The target was aconitate hydratase from Lysinibacillus.

Target sequence: MISFEQRRLLHKFVVYDMAVQSLQRDYKVIENLKMSKVYLPILDKLLDDISQECYNAKRLLAKDKIRVVKWEKKCEYFSDLTVATAGEDLVLTYANQALKTQVEKLLLSHQNK

Starting minibinder sequence: PTAEEALEIYLAAGNNEEAQRQVLEEMLAEIKDPEKRRLMEELIKNFPKMSNEEILEVFEKIFA

Backbone model:
């Protein structure tokens, strides 16, 4: 069992990690566009900012001996996160649409600087 | 946490009643105020029959 503060930090990591992966996929698409030189610097800045926060969350989790072991998409609606803790390993189920909505909110907030 | 942050974490546990209960129990463990603890205990009992808006209203009272 983890504390609620540890759950808040883990949740931040998950959302930010999904944002990083989404930006990386979008980068590959956008780099092939005619106006890529206009768009790529924007994505680079978003990726740098969000990656730094993602790394910080991971580092803080490690101080509590919490490590993400794997992420598994179980179906269209749910994914499982396997987490190693100081105690027993945990499997946490996440709703894919809830995370996607939160990732979108995160990305929109960073556009406003 | 803010009420909105609490709701986001609760919703991210999915439509899995046991996972959502665990999140609420983790919150309860960190609440000291007796009246806020009572509100959370009642929420833990009733949440499967509550709308997300009703749950947010309870979080607003607890995490004001």
């Amino acid at each position: 069992m983890i504390s609620f503060e540890q759950r808040r930090l883990l949740h931040k990591f998950v959302v930010y990690d999904m944002a990083v992966q989404s930006l990386q996929r979008d980068y590959k698409v956008i780099e092939n566009l005619k106006m890529s030189k206009v768009y790529l610097p924007i994505l680079d800045k978003l990726l740098d900012d969000i990656s730094q926060e993602c790394y910080n969350a991971k580092r803080l989790l490690a101080k509590d001996k919490i490590r993400v072991v794997k992420w598994e998409k179980k179906c269209e609606y749910f994914s499982d996160l396997t987490v190693a803790t100081a105690g027993e390993d945990l499997v946490l189920t996440y709703a894919n649409q809830a995370l996607k909505t939160q990732v979108e909110k995160l990305l929109l907030s960073h556009q406003n600087k | 946490p803010t009420a909105e942050e609490a709701l986001e974490i609760y919703l991210a546990a999915g439509n899995n009643e046991e996972a959502q209960r665990q999140v609420l129990e983790e919150m309860l463990a960190e609440i000291k105020d007796p009246e806020k603890r009572r509100l959370m205990e009642e929420l833990i009992k009733n949440f499967p029959k509550m709308s997300n808006e009703e749950i947010l209203e309870v979080f607003e009272k607890i995490f004001a």

All structures and binding changes described here were predicted by computer, not measured in the laboratory.

## Step 1: L11F

This step examined L11F in the binder's first helix, where Leu11 grazed target Ala95 and Ala98. Predicted binding was diminished, and the starting design remained the incumbent, the best so far. The variant could not be placed reliably; a rigid ring may fit this edge of the interface poorly.

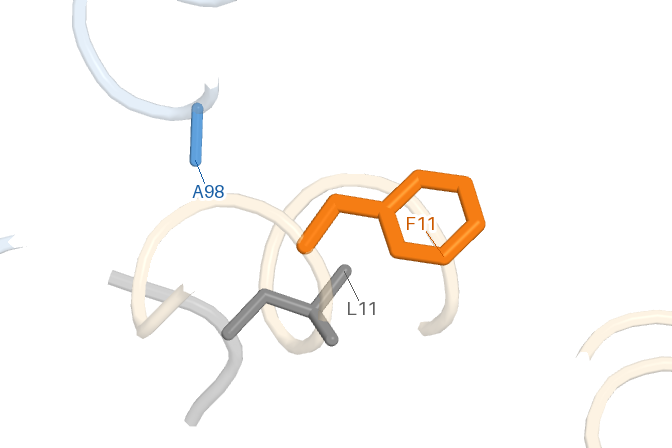
L11F beside target Ala98, with the old side chain gray, the new one orange and the target blue. Throughout, dashed lines are the polar contacts of just the one model drawn; a bond that most other predictions lack is treated as absent in the text.

## Step 2: E30K

E30K replaced binder Glu30 in the second helix, which hydrogen-bonded to the backbone of target Phe4 and Glu5 and rested against Phe4. The variant's modelled grip loosened, and it was dropped. No dependable pose emerged, plausibly because a lysine side chain cannot accept hydrogen bonds from backbone amides.

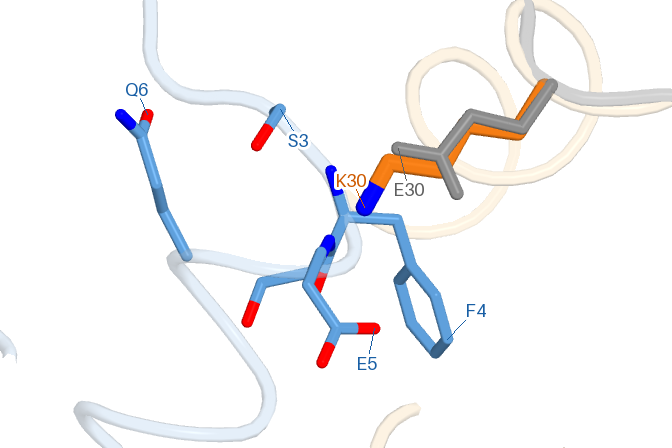
E30K overlaid on the earlier pose, with target Ser3, Phe4, Glu5 and Gln6.

## Step 3: E8H and M27V

Binder Glu8 made a salt bridge with target Lys105, plus packing and a backbone hydrogen bond with Gln102; binder Met27 lay against target Phe4. For the binder carrying E8H and M27V, predicted association was disfavored relative to the incumbent. Its placement was uncertain. Losing the charge pair or shortening the hydrophobic side chain could each be responsible.

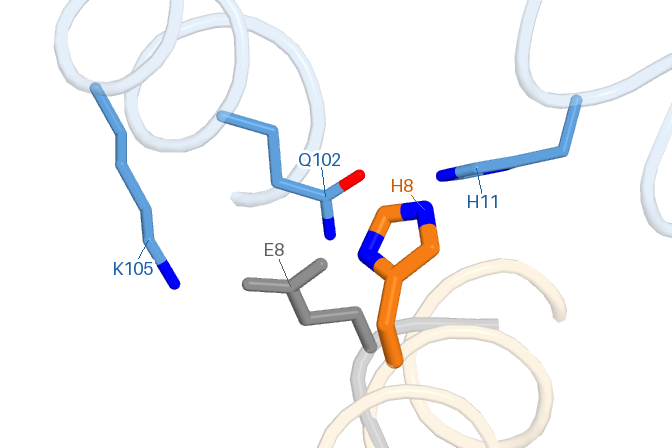
E8H overlaid on the earlier pose, with target His11, Gln102 and Lys105.

## Step 4: Q22E

Here Q22E was examined, at a binder glutamine that only brushed target Arg7. Computed binding was diminished, so Gln22 stayed. An acid near arginine might seem attractive, but no trustworthy pose was available to explain the loss.

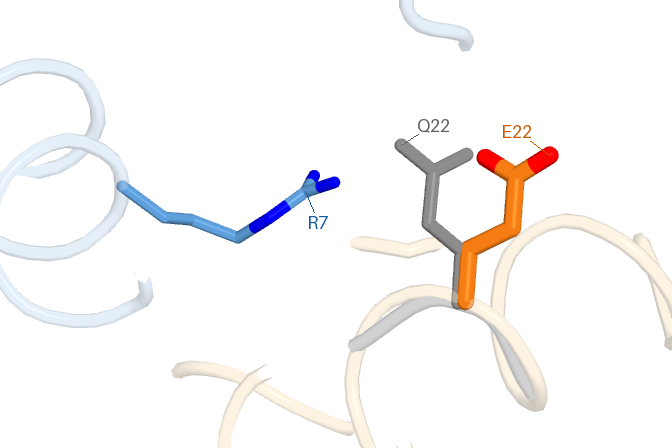
Q22E overlaid on the earlier pose, with target Arg7.

## Step 5: E5N

E5N replaced binder Glu5, the salt-bridge partner of target Arg8. The predicted grip loosened, and the incumbent stood. The new contacts were unresolved, but a shorter, neutral asparagine would be expected to forfeit that electrostatic attraction.

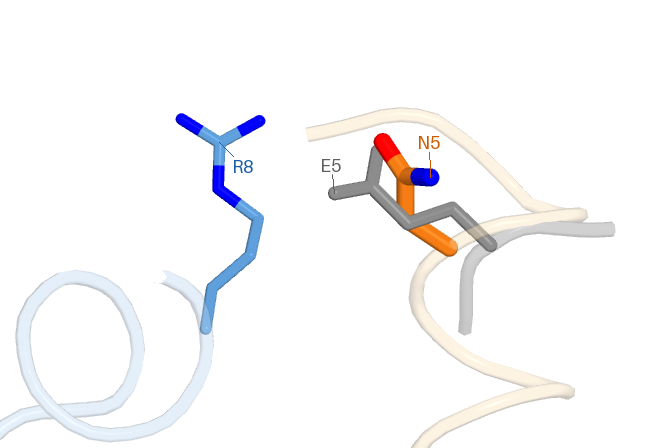
E5N beside target Arg8.

## Step 6: V23I and E30D

Binder Val23 leaned on target Arg7, while binder Glu30 held the backbone of target Phe4 and Glu5. With V23I and E30D, predicted association was favored over the incumbent, and both were carried forward.

Ile23 still met target Arg7. Asp30 kept the hydrogen bond to target Phe4 but lost the one to Glu5, whose like charge lay close by. The larger isoleucine may have packed better, or the shorter acid may have suited the backbone, but neither was tested alone.

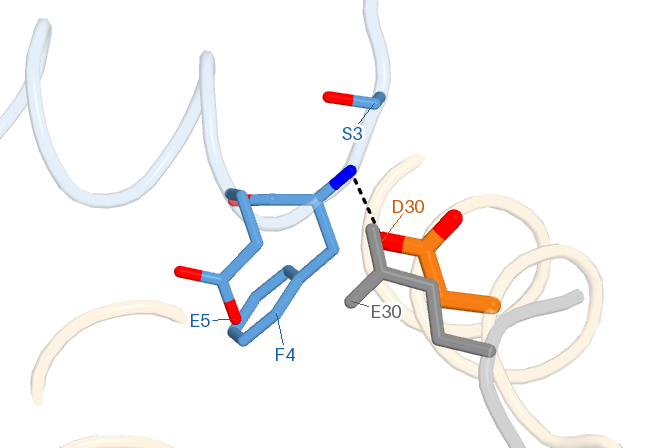
E30D beside target Ser3, Phe4 and Glu5.

## Step 7: E8M and E26P

This step examined E8M with E26P. Binder Glu8 engaged target Gln102 and Lys105, and binder Glu26 lay against target Phe4 and Arg7, forming a salt bridge with the arginine. Predicted binding was greatly diminished, and neither was kept. No reliable complex emerged. Both acids were gone, and proline probably also disturbed the second helix, since it lacks the amide hydrogen that helical bonding requires.

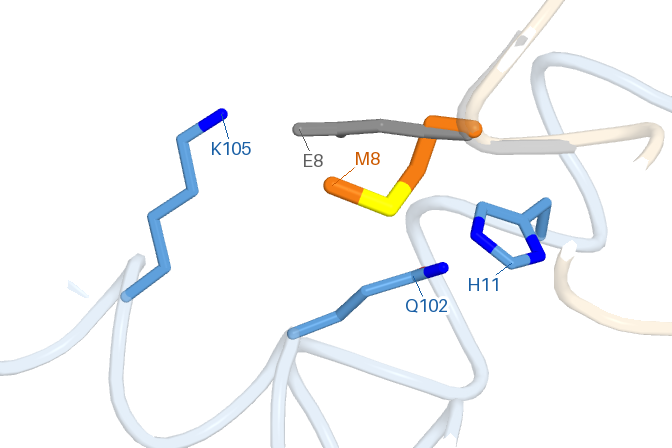
E8M overlaid on the earlier pose, with target His11, Gln102 and Lys105.

## Step 8: I9M and N16H

Binder Ile9 nestled among target Phe4, Arg7, Arg8 and His11, and binder Asn16, in a loop, touched target Phe78. The modelled grip of the variant with I9M and N16H loosened, leaving the incumbent in place.

Met9 kept the same partners and His16 added target Thr93, while binder Pro1 lost target Arg8. Flexible methionine may cost more to immobilize than isoleucine, though the contacts did not single out either substitution.

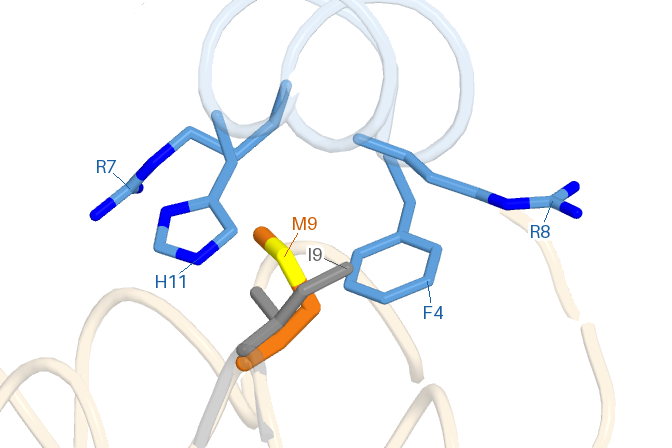
I9M among target Phe4, Arg7, Arg8 and His11.

## Step 9: D30N

Binder Asp30 hydrogen-bonded to the backbone of target Phe4, near the negative charge of target Glu5. For the binder carrying D30N, predicted association was favored, making it the incumbent.

Asn30 bonded instead to the backbone of target Ile2 and packed against Ser3 and Phe4. Hydrogen bonds appeared from binder Glu8 to target Gln102 and from binder Gln22 to the backbone of target Val91, and binder Ala19 met target Thr93. Binder Pro1 and Ile9 lost target Arg8, and Ile9 also lost target Phe4. Relief of charge repulsion may have helped, as may this wider shift.

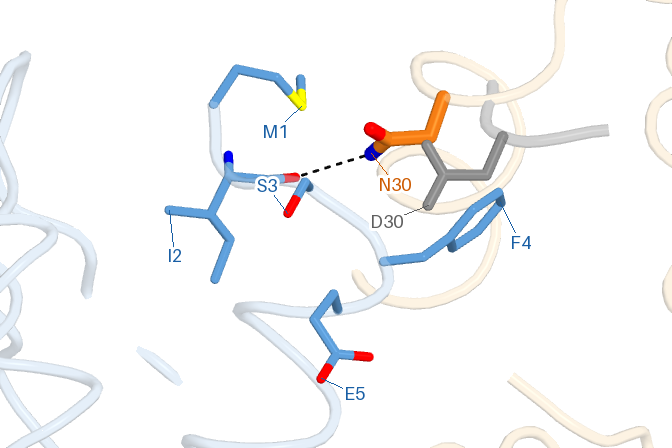
D30N beside target Met1, Ile2, Ser3, Phe4 and Glu5.

## Step 10: N16I

Here N16I was examined, at the binder loop residue resting on target Phe78. Computed binding was sharply diminished, so Asn16 stayed. The variant had no convincing placement. Asparagine adopts backbone angles that are difficult for most residues, and the loop may have depended on them.

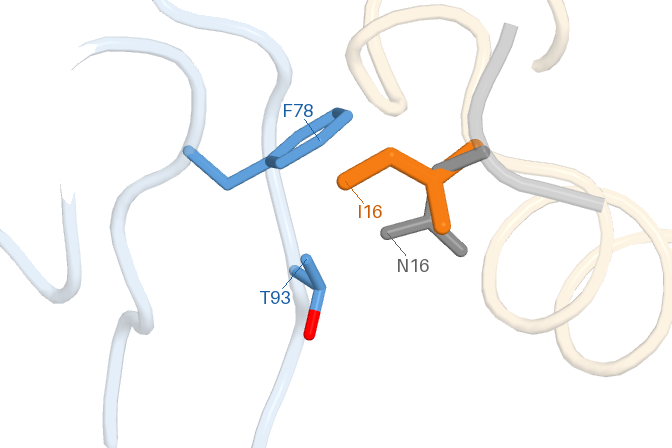
N16I overlaid on the earlier pose, with target Phe78 and Thr93.

## Step 11: Q22F

Q22F replaced binder Gln22, now hydrogen-bonded to the backbone of Val91 in a target strand. The predicted grip loosened greatly, and the variant was set aside. Its pose was uncertain, but a phenylalanine side chain cannot supply that bond and may also have been too bulky.

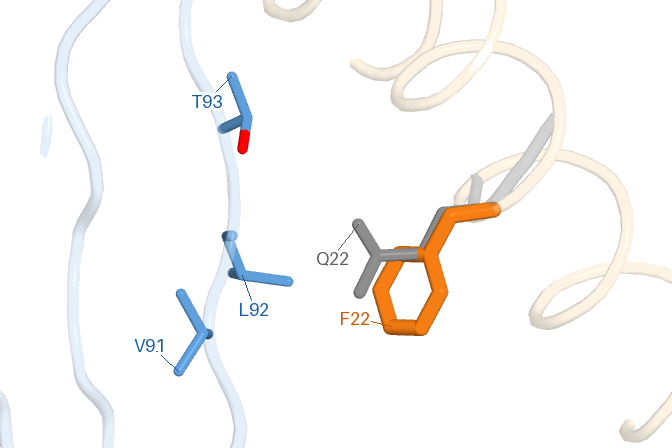
Q22F overlaid on the earlier pose, with target Val91, Leu92 and Thr93.

## Step 12: A6V and L11Q

In the binder's first helix, Ala6 had no lasting target contact, and Leu11 skimmed target Ala98 and Gln102. With A6V and L11Q, modelled association was favored, and this variant became the incumbent.

Val6 likewise found no steady partner, Gln11 skimmed the same residues, and binder Glu8 lost its added hydrogen bond to target Gln102. These contacts did not explain the gain or assign it to either substitution.

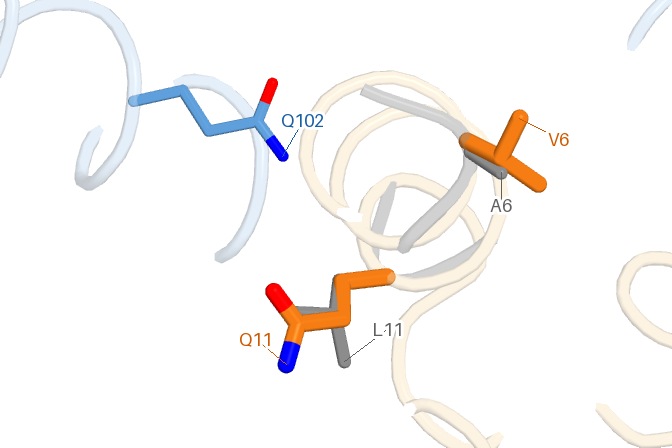
L11Q and A6V, with target Gln102.

## Step 13: N16Q and N30H

This step examined N16Q with N30H. Binder Asn16 touched target Phe78, while binder Asn30 bonded to the backbone of target Ile2 and lay against Ser3 and Phe4. Predicted binding was greatly diminished, and both asparagines remained. No pose could be trusted. Either larger side chain might have upset a closely fitted local geometry.

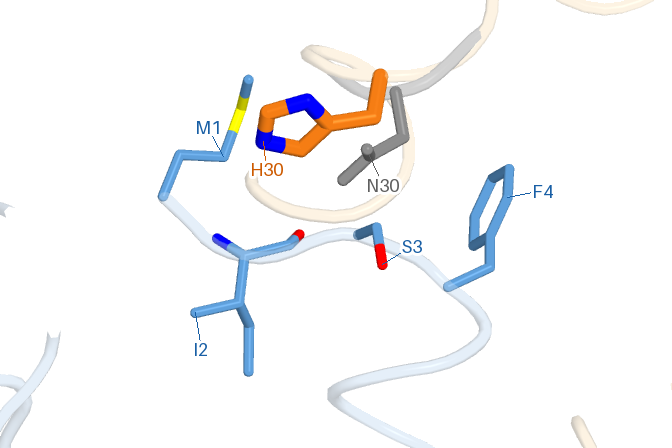
N30H overlaid on the earlier pose, with target Met1, Ile2, Ser3 and Phe4.

## Step 14: Q22L

Q22L replaced the binder glutamine bonded to the backbone of target Val91. The computed grip loosened sharply, and the incumbent held. Leu22 made no persistent target contact. Together with Q22F, this suggested that the position needed a hydrogen-bonding amide more than hydrophobic surface.

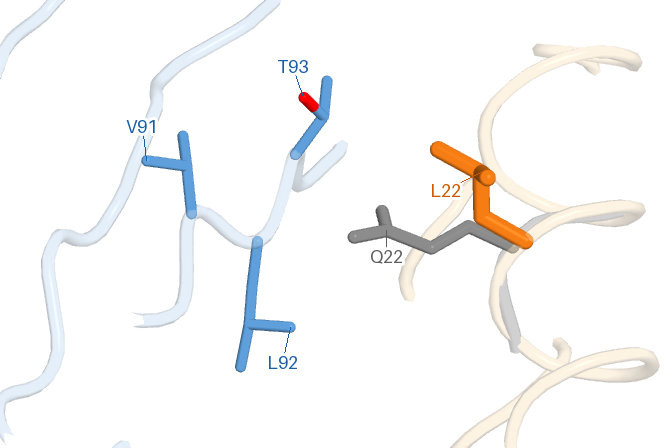
Q22L beside target Val91, Leu92 and Thr93.

## Step 15: A13G

Ala13, in the binder's first helix, lightly touched target Phe78, Thr93 and Ala95. For the binder carrying A13G, predicted association was strongly disfavored relative to the incumbent, so alanine stayed.

Gly13 grazed those residues and target Tyr94, and binder Glu8 gained packing against target Gln102, so the contacts offered little explanation. Glycine's flexibility may have destabilized the helix.

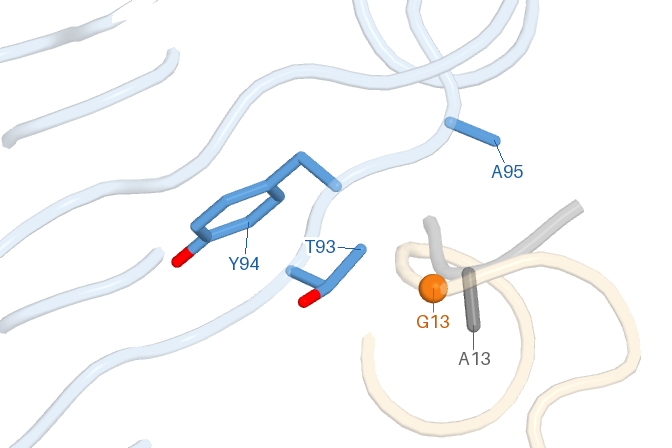
A13G beside target Thr93, Tyr94 and Ala95.

## Step 16: E8T and Q11Y

Here E8T and Q11Y were examined. Binder Glu8 had a backbone hydrogen bond with target Gln102 and a salt bridge with Lys105; binder Gln11 brushed target Ala98 and Gln102. Modelled binding was greatly diminished, and both were discarded. The complex was poorly defined. Loss of the acid at binder position 8 and a ring at 11 had each accompanied earlier declines, so either might have contributed.

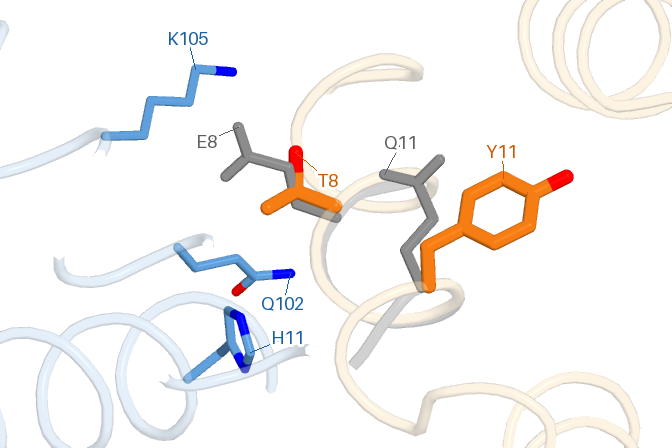
E8T and Q11Y overlaid on the earlier pose, with target His11, Gln102 and Lys105.

## Step 17: N30D

N30D replaced binder Asn30, which bonded to the backbone of target Ile2 and rested on Ser3 and Phe4. The predicted grip tightened, and the variant became the incumbent.

Asp30 packed against target Phe4 and hydrogen-bonded to its backbone. Binder Val6 and Ile9 also gained target Phe4, while binder Pro1 moved from it to Arg8. Binder Glu5 lost packing against target Arg8, and binder Gln22 lost its bond to target Val91.

The opposite substitution had been favored in step 9, before A6V and L11Q were present. The preference therefore appeared to depend on context, perhaps because Val6 could now help enclose the target's aromatic ring.

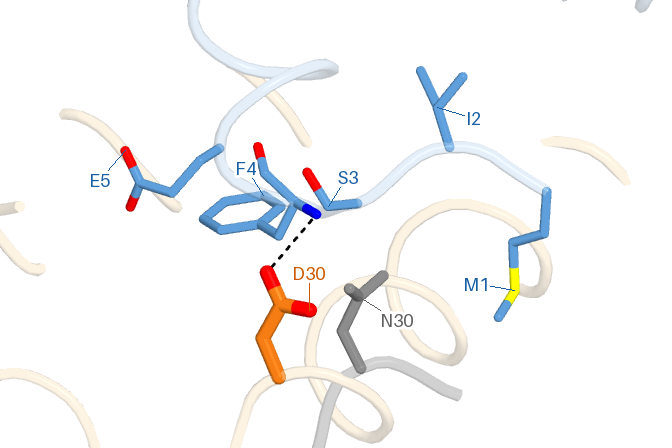
N30D beside target Met1, Ile2, Ser3, Phe4 and Glu5.

## What the predictions favored

The last incumbent was the best overall, carrying A6V, L11Q, V23I and E30D. It ranked far above the start in predicted binding, with a confidently modelled interface.

Final sequence: PTAEEVLEIYQAAGNNEEAQRQILEEMLADIKDPEKRRLMEELIKNFPKMSNEEILEVFEKIFA

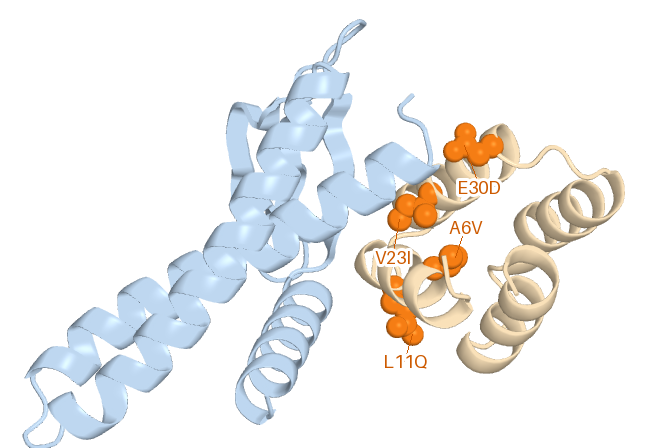
The final complex, with the target pale blue, the binder pale orange and side chains that differ from the start as orange spheres.

The predictions favored hydrophobic binder side chains around target Phe4 and Arg7, supplied by Val6, Ile9, Ile23 and Met27. Acids at binder positions 5, 8 and 26 paired with target Arg8, Lys105 and Arg7, respectively. Binder Ala12 lay against target Tyr94 and shared a backbone hydrogen bond with Ala95, while binder Asn16 met target Phe78.

Binder position 30 suited a short hydrogen-bonding side chain, aspartate or asparagine according to context. Alanine was preferred at 13, asparagine at 16 and glutamine at 22, although that glutamine's hydrogen bond was absent from the final model. The predictions argued against removing the binder's salt-bridging acids, and against placing aromatic rings at 11, hydrophobic or acidic residues at 22, lysine at 30, or glycine and probably proline at the helical positions tested.